# Designing a minibinder against an amidase

Target, an amidase from Alphaproteobacteria: MKGDNRIANRAARYLVWVPAALVAFYVAISWSGWRHQAAQAAGLGARMTCSCRYVEGRGLESCQQDLAGMPWMALVRYGDDPAARRVTASIPMMAERSAGLREGFGCLPDKP

Starting binder: SLKKFIATFKFLIKFHFLNKFLQKISDEIIEEETKGLSGEAREILEYDLEDILFMIHVQIQQIFIEEFLEEFKKLN

Every structure and outcome here is a computed prediction, not a laboratory measurement.

## The binder's two contact helices

Problem: In trial 1, binder L12 packs against target Y26 and forms a backbone hydrogen bond with it. Binder F54 nestles among target Q37, Q40, A41, L44 and W72, and binder M55 touches that same L44. With L12F/F54D/M55V, does predicted binding go down?

Solution: Yes, sharply, and no reliable pose emerges. Putting a charge in the phenyl ring's pocket is a plausible cause, though the three swaps are not separated.

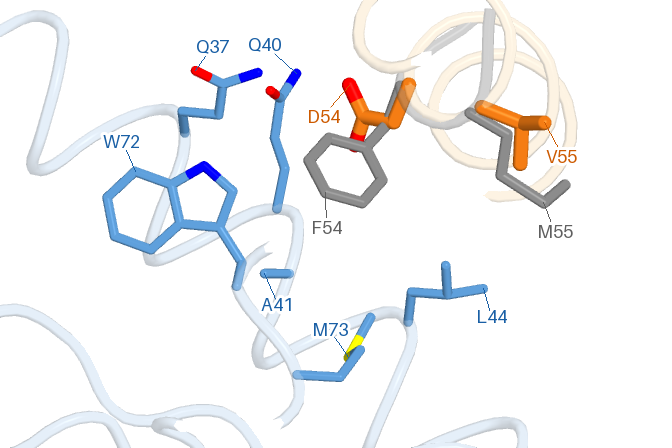
F54D and M55V laid onto the earlier pose near target Q37, L44 and W72, with old side chains gray, new ones orange and target residues blue. Only one of the repeated predictions is pictured each time, with dashes for its possible hydrogen bonds; the text counts only contacts that most of the models share.

Problem: Binder D48 forms a salt bridge with target R47, and binder F54 fills its pocket. How would D48P/F54Q fare against the starting design?

Solution: Likely far worse, with no dependable placement on the target. Proline may disrupt helix 2, and glutamine offers the pocket less hydrophobic surface. Either could be responsible.

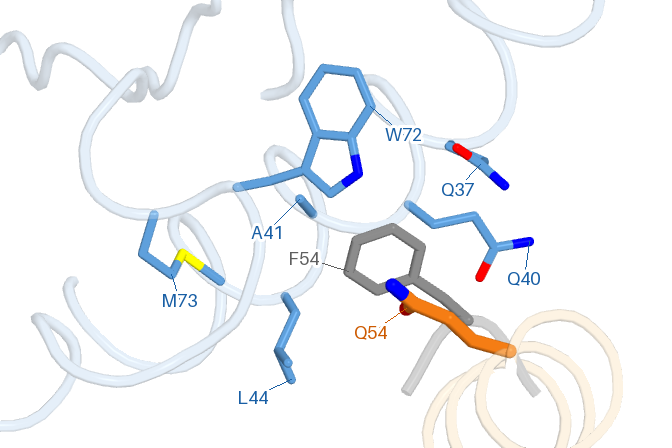
F54Q beside target Q37, Q40, A41, L44 and W72.

Problem: Binder F9 has no stable target contact, while binder V58 rests on target P71. Tighter or looser predicted binding after F9I/V58M?

Solution: Neither, really. I9 also lacks a stable contact, while M58 reaches target M70, P71, W72 and M73. This patch seems to accept a longer side chain without rewarding it.

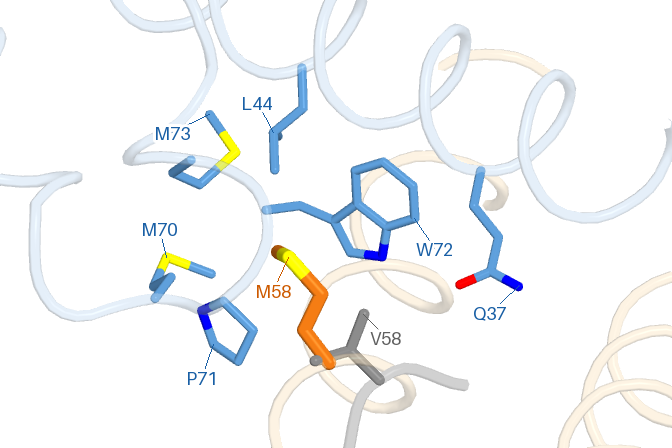
V58M beside target M70, P71, W72 and M73.

## Around the target's strands

Problem: Binder Q23 packs against and hydrogen-bonds to target H36, and binder E40 forms a salt bridge with target R102. If I introduce Q23L/E40K, does predicted binding fall?

Solution: No, it holds steady. L23 keeps only the packing, and K40 lies against target F105 despite the like charge of R102 nearby. Binder H16 loses touch with target Y26. The hydrogen bond and salt bridge both appear dispensable, although the new packing may compensate.

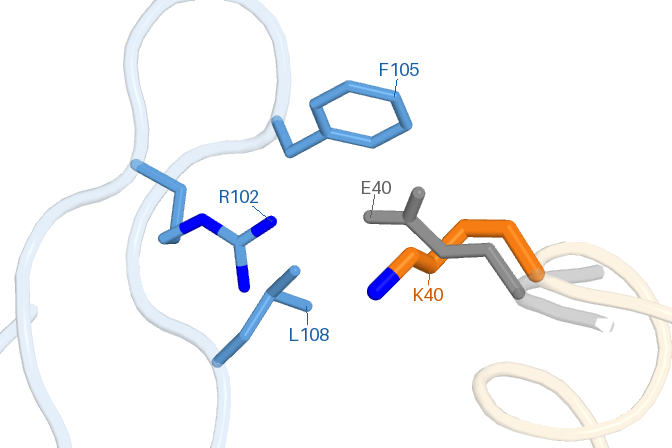
E40K beside target R102, F105 and L108.

Problem: Binder F5 has no lasting target contact, while binder E40 and D48 pair with target R102 and R47, respectively. Were the binder to carry F5Y/E40L/D48E, how would it fare?

Solution: Likely better, and all three swaps carry forward into the best design so far. L40 packs against target F105, while Y5 and E48 make no stable contact. Both salt bridges go, as does packing by binder M55 and Q62. Leucine covering an aromatic ring is a plausible source of the gain, but it is not tested alone.

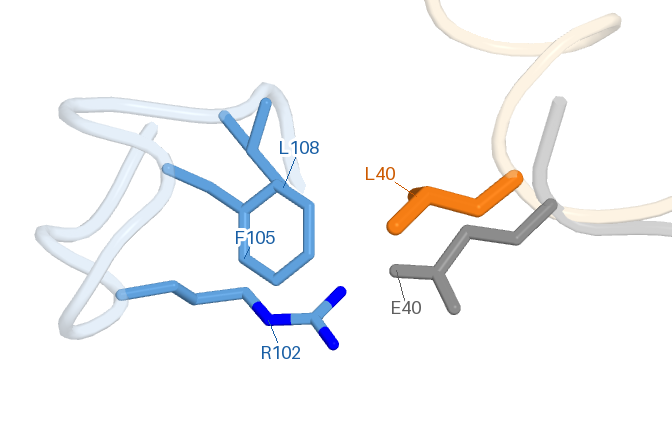
E40L beside target R102, F105 and L108.

Problem: Binder L12 holds target Y26, binder L40 sits against target F105, and binder E43 grazes target K111. Tighter or looser in the prediction after L12K/L40I/E43D?

Solution: Much looser, with no trustworthy pose. Lysine may suit Y26 poorly, and isoleucine, branched near the backbone, may fit differently from leucine. No single swap can be blamed.

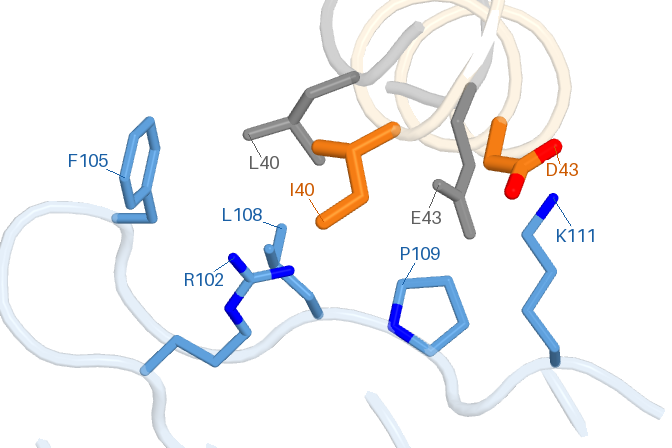
L40I and E43D laid onto the earlier pose near target R102, F105 and K111.

## Along the binder's helix 2

Problem: Binder F9 and E48 have no consistent target contacts, and binder V58 touches target P71. Does F9I/E48Q/V58T lower predicted binding?

Solution: No, it stays about level. I9 and Q48 still lack stable contacts, and T58, shaped much like valine, keeps P71. Binder M55 regains target L44, while binder F54 loses target Q37. The three swapped positions seem tolerant.

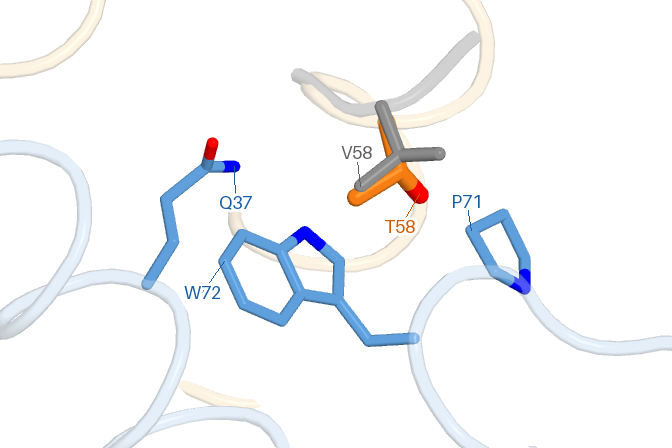
V58T beside target Q37, P71 and W72.

Problem: Binder Y47 lies against target P109, and binder F54 occupies the pocket between target Q37 and W72. How would Y47W/F54W compare with the best design so far?

Solution: Likely far worse. Yet W47 adds target L108, and W54 adds target M73 and trades packing on Q37 for a hydrogen bond. These contacts do not explain the loss, though the larger rings may fit awkwardly.

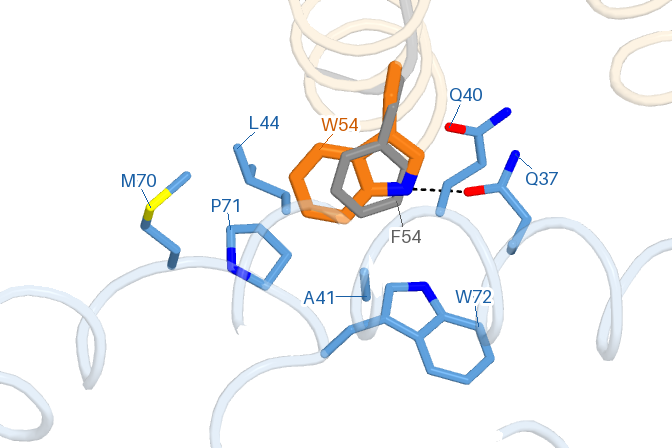
F54W beside target Q37, Q40, A41, L44 and W72.

Problem: Binder I44 touches target L108, and binder E48 has no stable contact. Binder D51 packs against target L44 and forms a salt bridge with target R47. Tighter or looser predicted binding after I44F/E48F/D51L?

Solution: Much looser, and no convincing complex forms in the model. Removing both acids near R47 may leave its charge without a partner, and the added rings may crowd the interface.

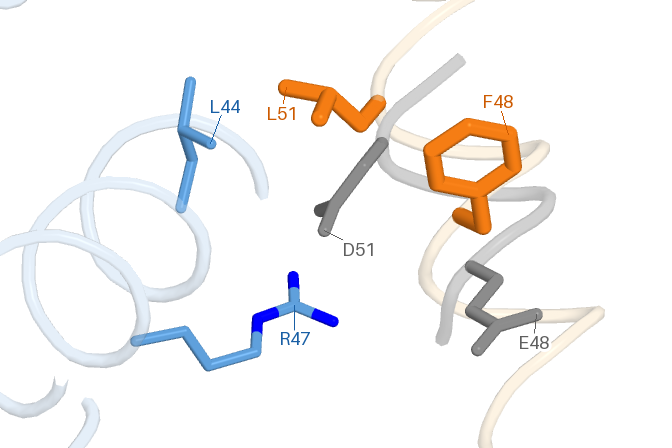
D51L and E48F beside target L44 and R47.

Problem: Binder H16 packs against target Y26 and I29 and hydrogen-bonds to target S30. Binder E43 brushes target K111, and binder Y47 rests on target P109. With H16T/E43D/Y47T, does predicted binding go down?

Solution: Yes, it drops. T16 makes only a hydrogen bond to Y26, D43 forms a salt bridge with K111, and T47 touches target R47 and P109. Binder L12 loses its hydrogen bond, and binder F54 slips off target Q37. The new polar contacts probably cannot make up for two lost rings.

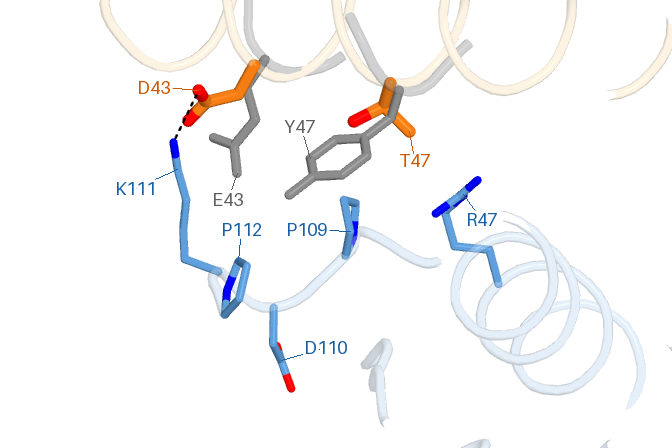
Y47T and E43D beside target R47, P109 and K111.

## Target R47 and its surroundings

Problem: Binder F15 skims target Y26, while binder D51 touches target L44 and pairs with target R47. Were the binder to carry F15Y/D51E, how would it fare?

Solution: Likely better, so both swaps join the best design so far. Y15 still only skims Y26. E51 keeps both contacts and also packs along R47, while binder I44 picks up target F105. Glutamate's extra reach is the likelier explanation, though the swaps come together.

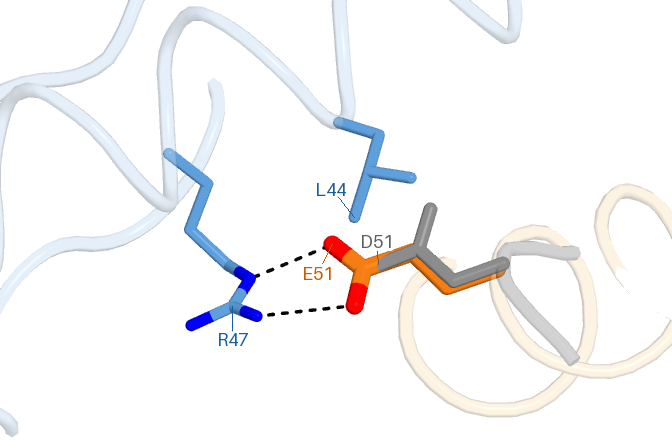
D51E beside target L44 and R47.

Problem: Binder H16 contacts target Y26, I29 and S30, binder E51 engages target L44 and R47, and binder Q62 grazes target P71. Tighter or looser in the model after H16Y/E51S/Q62N?

Solution: Looser. Y16 keeps the packing but not the hydrogen bond to S30, S51 scarcely reaches L44, and N62 has no stable contact. Binder E48 takes over the salt bridge with R47, apparently without offsetting these losses.

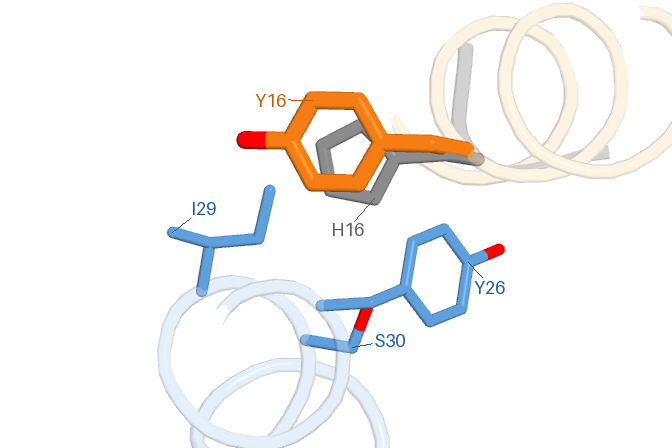
H16Y beside target Y26, I29 and S30.

Problem: Binder Y15 lightly touches target Y26, and binder E51 packs against target L44 and R47, pairing with the arginine's charge. If I introduce Y15F/E51Y, does predicted binding fall?

Solution: Yes, steeply. F15 grazes Y26 as before, but Y51 keeps only L44, and binder E50 loses target Q40. Binder E48 again pairs with R47, which suggests that it matters where the acid sits.

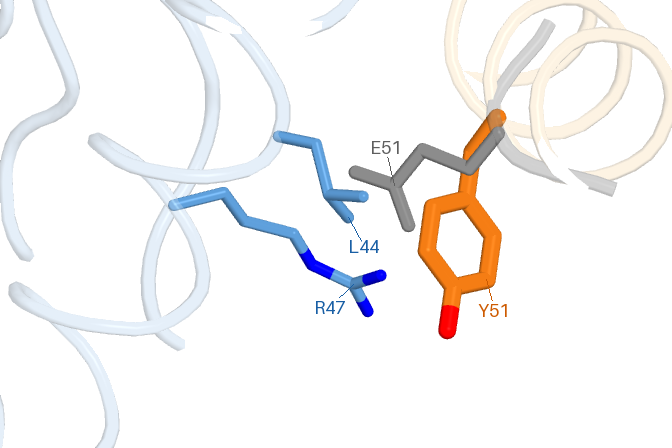
E51Y beside target L44 and R47.

Problem: Binder S38, in a loop, has no stable target contact. Binder L40 covers target F105, and binder E51 engages target L44 and R47. How would S38E/L40E/E51D fare against the best design so far?

Solution: Likely far worse. E38 makes no stable contact, while E40 and D51 restore the starting salt bridges with target R102 and R47. Packing by binder positions 40, 43, 44 and 50 is lost, and probably matters more than the added charge pair.

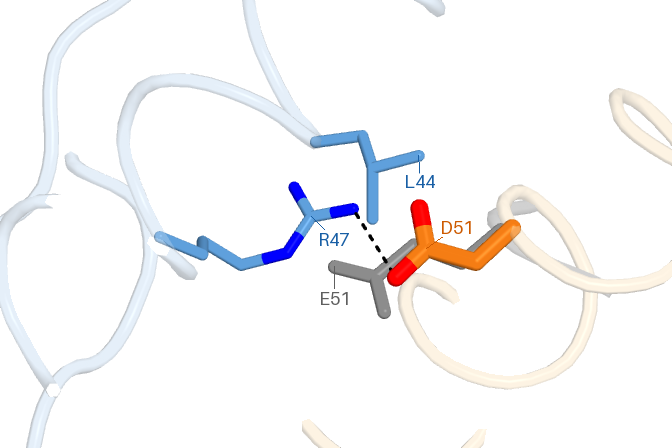
E51D beside target L44 and R47.

Problem: Binder E43 packs against target K111, binder Y47 against target R47, L108 and P109, and binder V58 against target P71. Tighter or looser predicted binding after E43D/Y47Q/V58F?

Solution: Much looser. D43 hardly reaches K111, Q47 keeps only P109, and F58 stays on P71. Binder H16 and Q61 lose their hydrogen bonds to target S30 and Q37. Losing tyrosine's broad surface may contribute, as may extra bulk at 58.

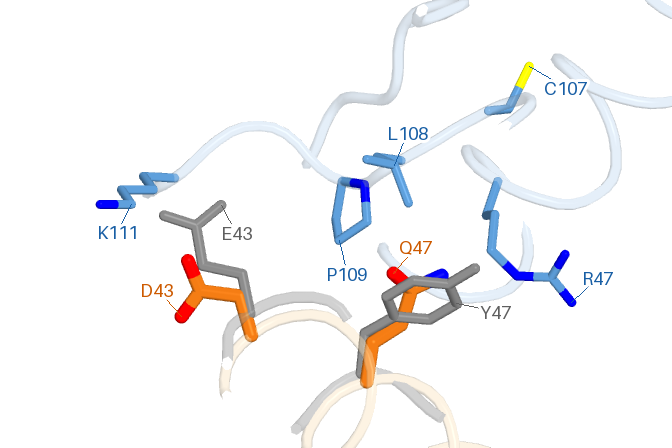
Y47Q and E43D beside target R47, L108, P109 and K111.

Problem: Binder E51 lies against target L44 and pairs with target R47, while binder Q62 brushes target P71. Does E51R/Q62V reduce predicted binding?

Solution: Yes, greatly. R51 keeps only L44, V62 has no stable contact, and binder I44 and Y47 lose target F105 and L108, respectively. A positive charge beside target R47 is probably unwelcome, even with binder E48 supplying a salt bridge.

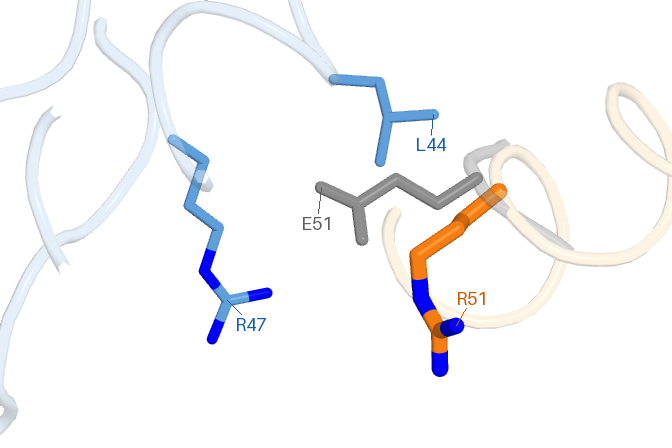
E51R beside target L44 and R47.

Problem: Binder L40 packs against target F105, and binder E51 against target L44 and R47, with its salt bridge. Were the binder to carry just L40E/E51D, how would it fare?

Solution: Likely far worse. E40 and D51 pair with target R102 and R47, but binder E43 and E50 lose their packing. The earlier drop therefore does not require S38E. Leucine at 40 and glutamate at 51 matter together, though their shares remain unknown.

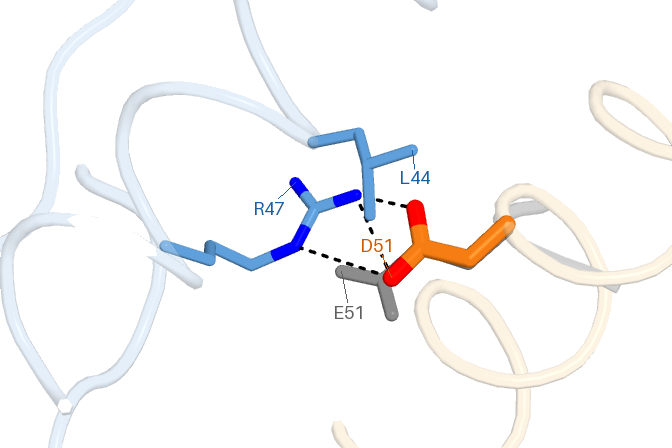
E51D beside target L44 and R47.

## What this target wants

The best design overall carries F5Y/F15Y/E40L/D48E/D51E and is predicted to bind far better than the start, with a confidently modelled interface.

Final binder: SLKKYIATFKFLIKYHFLNKFLQKISDEIIEEETKGLSGLAREILEYELEEILFMIHVQIQQIFIEEFLEEFKKLN

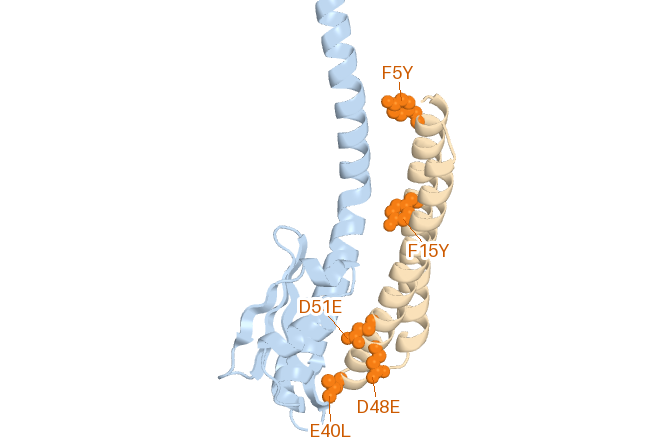
The final complex, with the target pale blue, the binder pale orange and side chains that differ from the start as orange spheres.

Along binder helix 2, the predictions favor leucine at 40 against target F105, tyrosine at 47 across target R47, L108 and P109, glutamate at 51 reaching target R47, and phenylalanine at 54 in the pocket beside target L44 and W72. On helix 1, they favor keeping L12 against target Y26 and H16 against target Y26, I29 and S30. Binder positions 9, 23, 48 and 58 tolerate some variation.

Because swaps always come in groups, these preferences are inferences. The predictions argue against shortening or removing the acid at 51, replacing the rings at 47 and 54 with polar side chains or tryptophan, and giving up hydrophobic packing merely to gain a salt bridge.